User: The target is the antitoxin VbhA family protein from Microbacterium invictum.

Target sequence: MALVNWSGRRGVVVTITEQRAKQVEAAIHSAEIEGLTVTSATRADADSYVAGTIDSAELLDRVRSRYGLT

Starting antibody Fv, numbered sequentially along its heavy (H:) and light (L:) chains: VH: QVQLKESGPGLVAPSQSLSITCTVSGFSLTSVAINWVRQPPEKGLEWLGMISVRGITLYNSALKSRLSITKDNSKSQVFLKMNSLQTDDTARYYCAMIRRLRGFAYWGQGTLVTVSA VL: NIMMTQSPSSLAVSAGEKVTMSCKSSQSLTNSYTGKKYLAWYQQKPGQSPKLLIYWGSNRASGVPDRFTGSGSGTDFTLTINSVQTEDLAVYYCHQLYDLHTFGGGTKLEIK

Co-folded model of the target and the binder:
């Protein structure tokens, strides 16, 4: 049985956790293009987001504050 | 094609400040991040800090209070300032370029800075 | 604050011999989101700037001879030179780029 994921992508069902992990991966690739490492503190925030403990807005606020991106 | 070149004062007295310029050619500073690394004579490599494409700075925590990295994109120059120099700050100072966190693929020749009374 | 430990601090071998050297980190250098191993190796010949040999644990940088092989995962990494050449006389450094940047203390390779 094929299910449509909540992001609107066809053909593969992913959990919210898997979807968030893929979003974090994409964000890390963007940071790497900037020449930035993903610090231990940022990794912990990303883990919280993937686990569902914080939402994307809270993750972004923490990351922006840490890197001085207001 | 890609070249990085450090220019610094050579000799500096203790307690003074160090200013070094890294001039970059072959890439725009709006597309690459620049890192500073030093090497004392006969010793290993120590990362000092970096400035990202967008101008975000990160520093070695042990040295953060004494370091400032800035850049001028239009002049293709990155600037390292280090305050309160001591004799153990004597080193060859390098700038190095990184893309996609693949490691430092391009290095300048380095400039020797000697801190001596 | 990732510490990097290299061993041995120095070694000497004859040309044609196989050399291995170790780099250990105080924590894993694998990012589970990307699958990458944020570990690089450099060669620094006397009087020269460092030269990138290996990135992401095992990828050879452009122009690096096949005799150089990076391996390992987690906290334990190895640089292997399969058949050492006389021009391989250098100090070799590992470098973590998982959380900021830290270099190992270096392994000096001499050719007998």

Model: Every structure and outcome here is a prediction, not an experimental result.

User: Does changing H:valine 53 to isoleucine compromise recognition of the target?

Model: No, predicted recognition improves. In the second heavy-chain binding loop, valine rests against target Glu34, and their backbones share a hydrogen bond. Isoleucine keeps both contacts and adds another bond from its backbone, while H:Ser52 gains packing against Glu34. The larger side chain may seat the loop better. This variant becomes the template, the design that further edits build on.

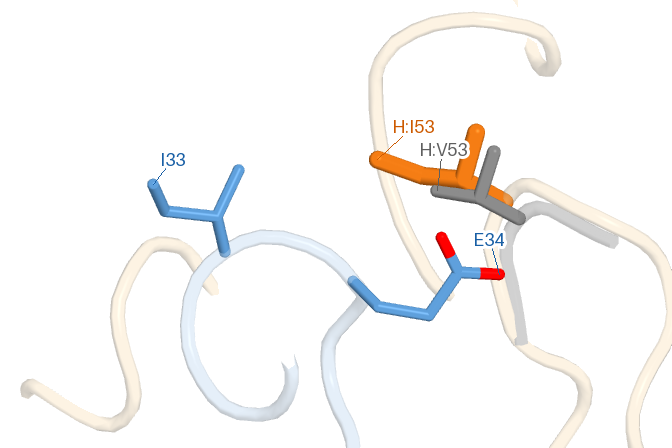
H:valine 53 to isoleucine beside target Ile33 and Glu34, with the old side chain gray, the new one orange and target residues blue. Each close-up shows one of several predicted models, with close polar atoms joined by dashes; the description keeps to bonds found in a majority of the models.

User: Take H:leucine 101 to methionine, L:threonine 30 to valine, L:tyrosine 98 to glutamine and L:histidine 101 to serine together. Pick the word for binding: stronger or weaker?

Model: Weaker, as modelled. H:Met101 keeps leucine's contacts with target Glu32, Gly35 and Thr37 but loses Leu36. L:Ser101 gives up histidine's packing against target Thr37, which also loses its bond from the L:Leu100 backbone. L:Gln98 still meets target Arg43, and L:30 makes no lasting contact either way. Thinner contact around Leu36 and Thr37 may be responsible, but no edit is isolated.

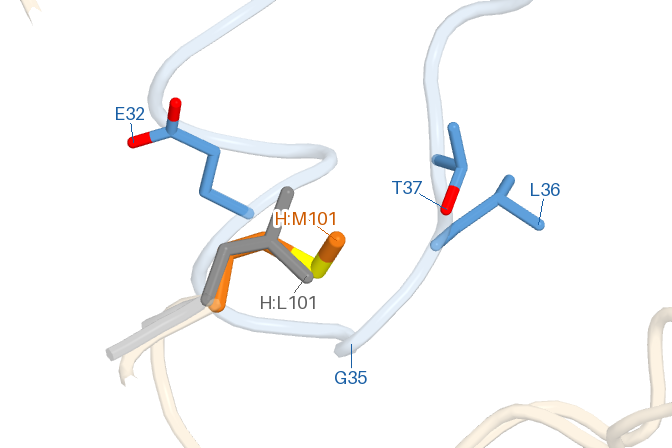
H:leucine 101 to methionine, with target Glu32, Gly35, Leu36 and Thr37.

User: Is it correct to say that the L:aspartate 99 to arginine variant outperforms the template?

Model: No, it is predicted to underperform badly. Aspartate, in the third light-chain loop, lies against target Thr39 and Ser40 and hydrogen-bonds to Ser40's backbone and side chain. With arginine, no reliable bound arrangement emerges. A long, positive side chain probably cannot replace this compact hydrogen-bond acceptor.

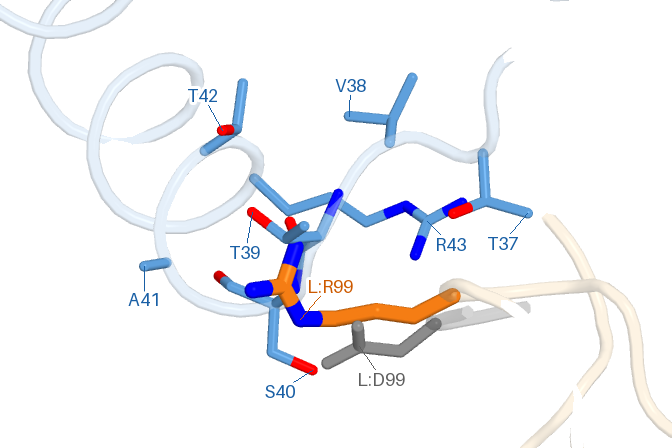
L:aspartate 99 to arginine, overlaid on the template's pose near target Thr39, Ser40 and Arg43.

User: Weaker or stronger: the binder with H:leucine 101 to alanine?

Model: Far weaker, by prediction. Leucine reaches from the third heavy-chain loop to target Glu32, Gly35, Leu36 and Thr37, where a helix gives way to a loop. The alanine variant cannot be placed with confidence, plausibly because a lone methyl group leaves that surface uncovered.

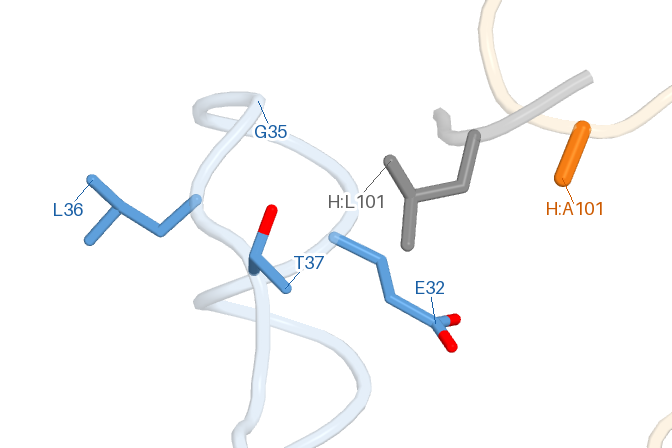
H:leucine 101 to alanine, with target Glu32, Gly35, Leu36 and Thr37.

User: Would L:aspartate 99 to threonine tighten or loosen the grip on the target?

Model: It is expected to loosen it greatly. Threonine can form hydrogen bonds, yet aspartate's hold on target Ser40 gives way to an uncertain complex. The missing carboxylate or the added branching could be responsible.

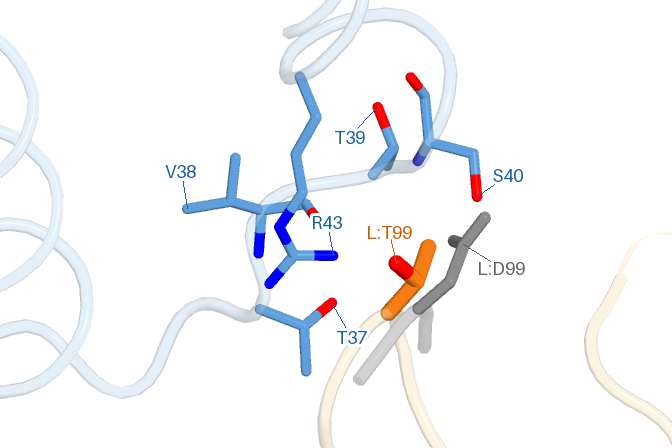
L:aspartate 99 to threonine, overlaid on the template's pose near target Thr39 and Ser40.

User: Does combining H:valine 32 to alanine, H:arginine 100 to glycine, H:alanine 105 to glutamine and L:threonine 34 to isoleucine compromise recognition?

Model: No, computed recognition is essentially unaffected. H:32 and H:105 have no steady target contact before or after, and H:100 only grazes target Glu32. L:Ile34 keeps threonine's contact with target Ile28 and adds His29. Elsewhere, hydrogen bonds to target Ser40 and Arg43 appear, while H:Ile56 loses target Tyr67. These shifts bring no net benefit, so the template stays.

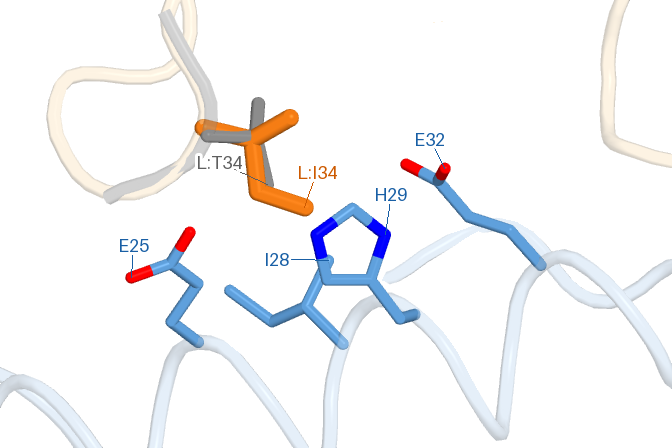
L:threonine 34 to isoleucine, with target Glu25, Ile28, His29 and Glu32.

User: Pick the word for binding after H:arginine 54 to tyrosine: stronger or weaker?

Model: Much weaker, the prediction says. Arginine packs against target Glu34, forms a salt bridge with it and bonds to it through the backbone. Tyrosine yields no dependable pose. Either the lost charge or the bulky ring might matter, and this trial cannot separate them.

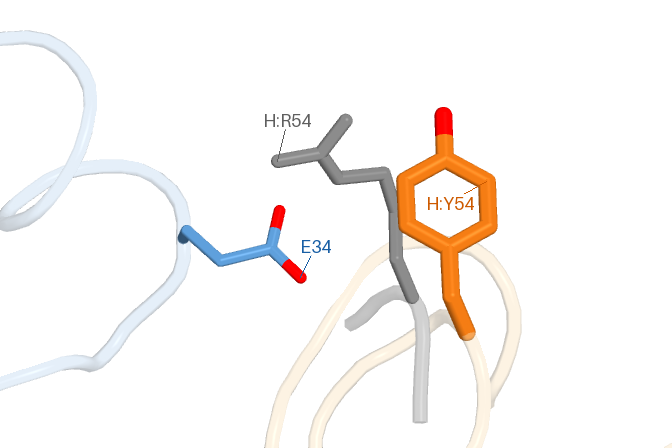
H:arginine 54 to tyrosine, overlaid on the template's pose beside target Glu34.

User: Is it correct that the L:aspartate 99 to serine variant outperforms the template?

Model: No, its modelled binding falls far short. Serine is small and polar, but no convincing complex replaces the one with aspartate bonded to target Ser40. Since arginine and threonine also fare badly, the carboxylate itself seems important.

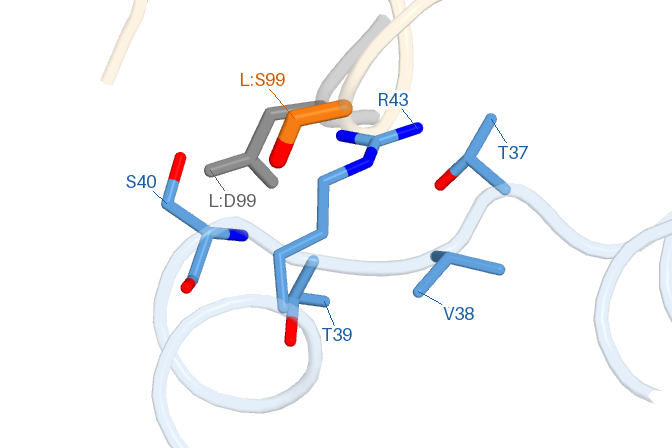
L:aspartate 99 to serine, overlaid on the template's pose near target Thr39 and Ser40.

User: Weaker or stronger: the binder with L:tyrosine 33 to asparagine?

Model: Predicted to be far weaker. This tyrosine in the first light-chain loop covers target Ala21, Val24, Glu25, Ile28 and Val50 and hydrogen-bonds to Asp47, bridging two helical stretches. Asparagine leaves the placement unresolved, presumably being too short and polar for that largely hydrophobic patch.

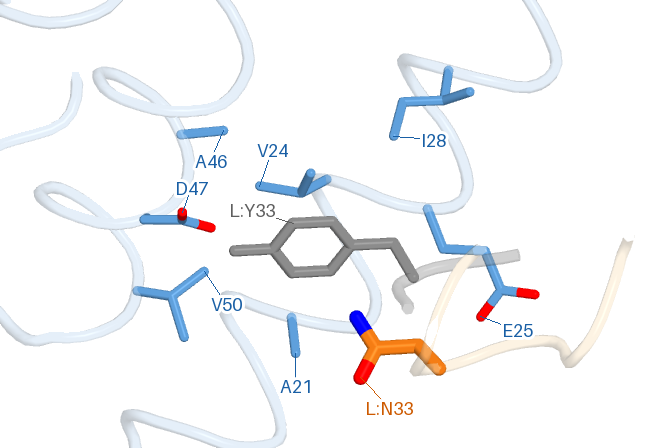
L:tyrosine 33 to asparagine, overlaid on the template's pose near target Val24, Ile28, Asp47 and Val50.

User: Would H:isoleucine 53 to asparagine tighten or loosen the grip?

Model: Loosen it sharply, as computed. Isoleucine's bonds to target Glu34 use backbone atoms that asparagine also has, yet the variant finds no trustworthy pose. Valine and isoleucine are both hydrophobic and branched near the backbone, which may help position those atoms.

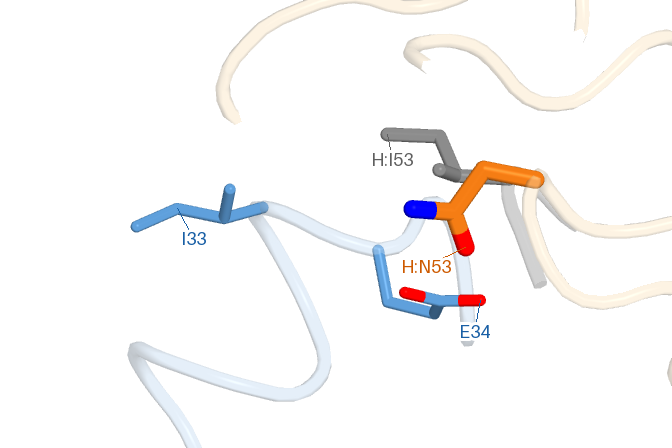
H:isoleucine 53 to asparagine, overlaid on the template's pose beside target Ile33 and Glu34.

User: Does L:tyrosine 98 to leucine compromise recognition?

Model: Yes, predicted recognition is severely compromised. Tyrosine leans against target Arg43 from the third light-chain loop, whereas leucine gives no well-defined complex. That contact alone does not explain so large a loss.

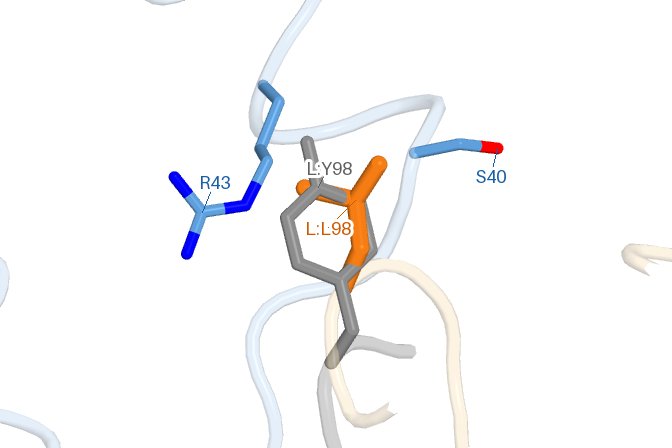
L:tyrosine 98 to leucine, with target Ser40 and Arg43.

User: Pick the word for binding after H:serine 52 to asparagine: stronger or weaker?

Model: Far weaker in the prediction. Serine hydrogen-bonds to target Glu34 and nestles against both it and Leu36. With asparagine the binding arrangement is uncertain, suggesting little room for a larger polar group.

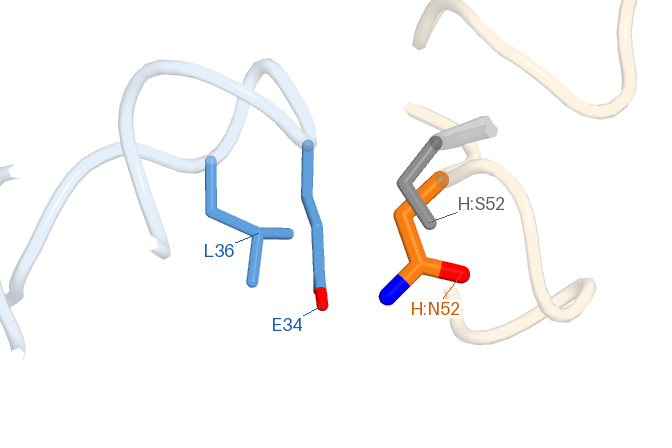
H:serine 52 to asparagine, with target Glu34 and Leu36.

User: Is it correct that the H:leucine 58 to glutamine variant outperforms the template?

Model: Yes, it is predicted to outperform it. Leucine, in the second heavy-chain loop, touches target Leu36 and Tyr67. Glutamine keeps Leu36, gives up Tyr67 and hydrogen-bonds to both the backbone and side chain of Thr37. Its amide apparently suits the polar groups of this target loop. The edit joins the template.

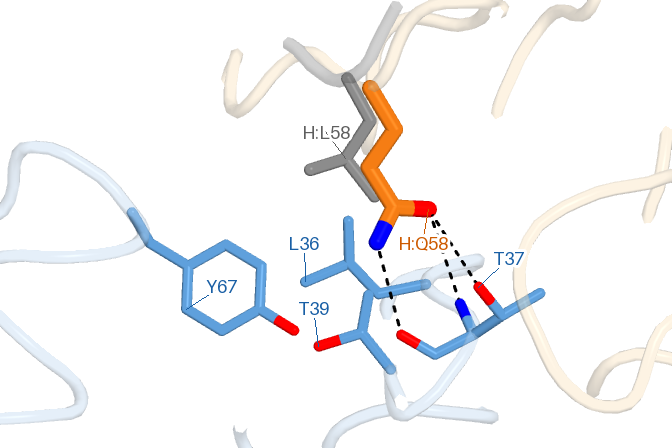
H:leucine 58 to glutamine, with target Leu36, Thr37, Thr39 and Tyr67.

User: Weaker or stronger: the binder with L:serine 32 to lysine?

Model: Neither; computed binding is about equal. Serine has no persistent target contact in the template, while lysine forms a salt bridge with target Asp47. The cost of shedding water and restraining a flexible side chain may offset the attraction. The template is unchanged.

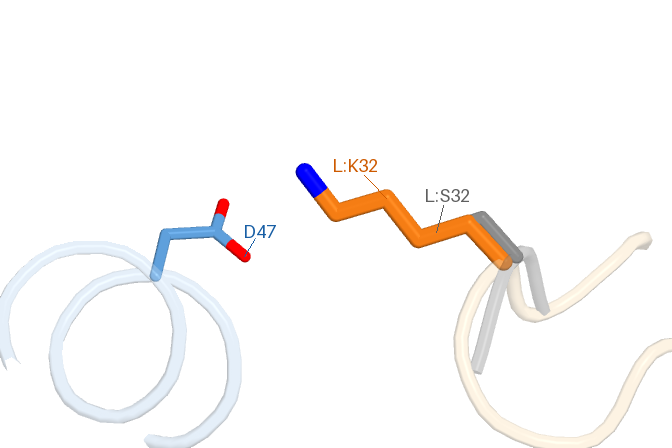
L:serine 32 to lysine, with target Asp47.

User: Would H:arginine 54 to serine, H:alanine 105 to glutamine, L:serine 32 to lysine and L:tyrosine 98 to isoleucine together tighten or loosen the grip?

Model: Tighten it, by prediction, and all four enter the template. H:Ser54 trades arginine's salt bridge and packing for a side-chain hydrogen bond to target Glu34, keeping the backbone bond. Positive charge thus looks dispensable here, and tyrosine's problem may have been bulk.

L:Ile98 loses the side-chain hydrogen bond that tyrosine makes to target Arg43 in the preceding template, but retains the packing and backbone bond. The contacts do not explain why isoleucine is tolerated when leucine is not. L:Lys32 again pairs with target Asp47, and H:Gln105 makes no steady contact. No single edit can take the credit.

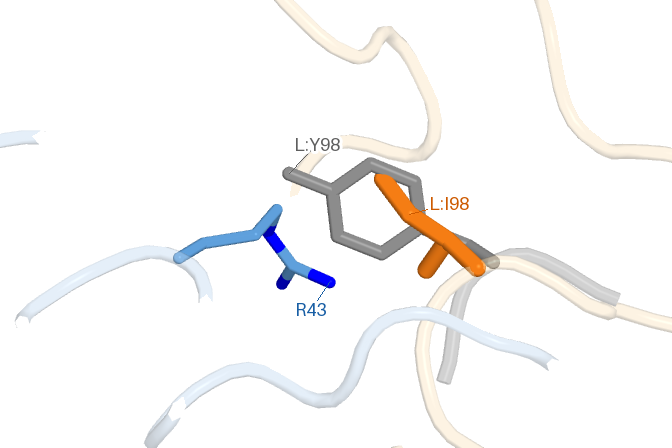
L:tyrosine 98 to isoleucine, with target Arg43.

User: Does combining H:isoleucine 56 to valine, H:glutamine 58 to serine, H:leucine 101 to threonine and L:leucine 100 to histidine compromise recognition?

Model: Yes, modelled recognition suffers greatly, so the template stays. H:Ile56 covers target Leu36, Tyr67 and Leu69, H:Gln58 and the L:Leu100 backbone bond to target Thr37, and H:Leu101 packs alongside. The variant has no reliable pose. Shortening three side chains around one target loop may strip its support, though the individual effects are unknown.

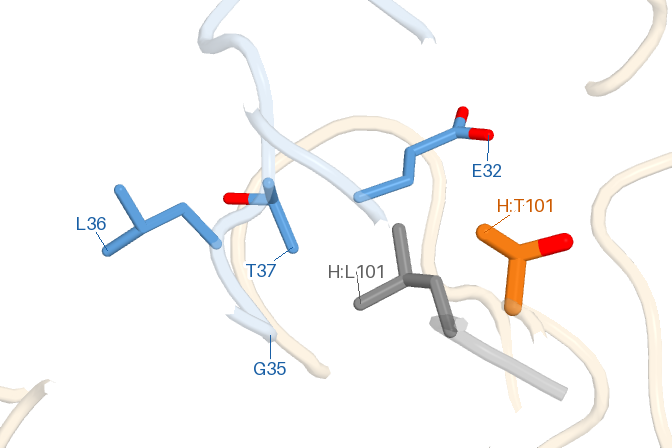
H:leucine 101 to threonine, overlaid on the template's pose near target Glu32, Gly35, Leu36 and Thr37.

User: Which design is best overall?

Model: The current template, which is predicted to bind far better than the start. It carries H:Ile53, H:Ser54, H:Gln58, H:Gln105, L:Lys32 and L:Ile98.

Its sequence: VH: QVQLKESGPGLVAPSQSLSITCTVSGFSLTSVAINWVRQPPEKGLEWLGMISISGITQYNSALKSRLSITKDNSKSQVFLKMNSLQTDDTARYYCAMIRRLRGFQYWGQGTLVTVSA VL: NIMMTQSPSSLAVSAGEKVTMSCKSSQSLTNKYTGKKYLAWYQQKPGQSPKLLIYWGSNRASGVPDRFTGSGSGTDFTLTINSVQTEDLAVYYCHQLIDLHTFGGGTKLEIK

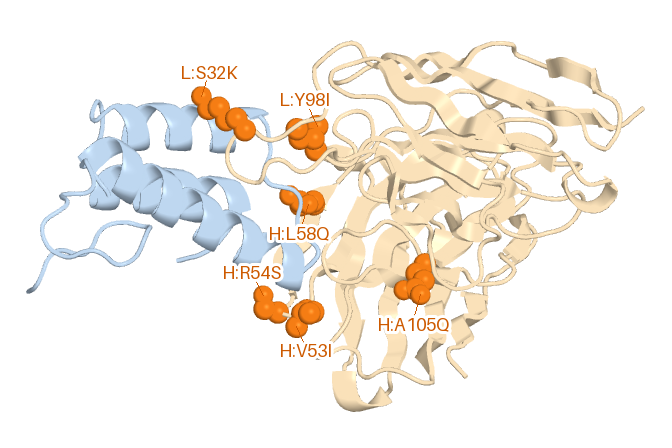
The final complex, with the target pale blue, the binder pale orange and side chains that differ from the start as orange spheres.

User: What does this target want from a binder?

Model: The predictions favor a close fit around target Glu34 through Thr37. That means a small hydroxyl side chain at H:52, a branched hydrophobic one at H:53, serine or arginine at H:54, glutamine's amide at H:58 and leucine's bulk at H:101. On the light chain, they favor aspartate at L:99 for target Ser40, tyrosine at L:33 across the helices, and tyrosine or, in the final combination, isoleucine at L:98 against target Arg43.

They disfavor replacing L:Asp99, shrinking H:Leu101 or L:Tyr33, asparagine at H:52 or H:53, tyrosine at H:54 and leucine at L:98. An added contact, such as the salt bridge from L:Lys32, need not improve predicted binding by itself.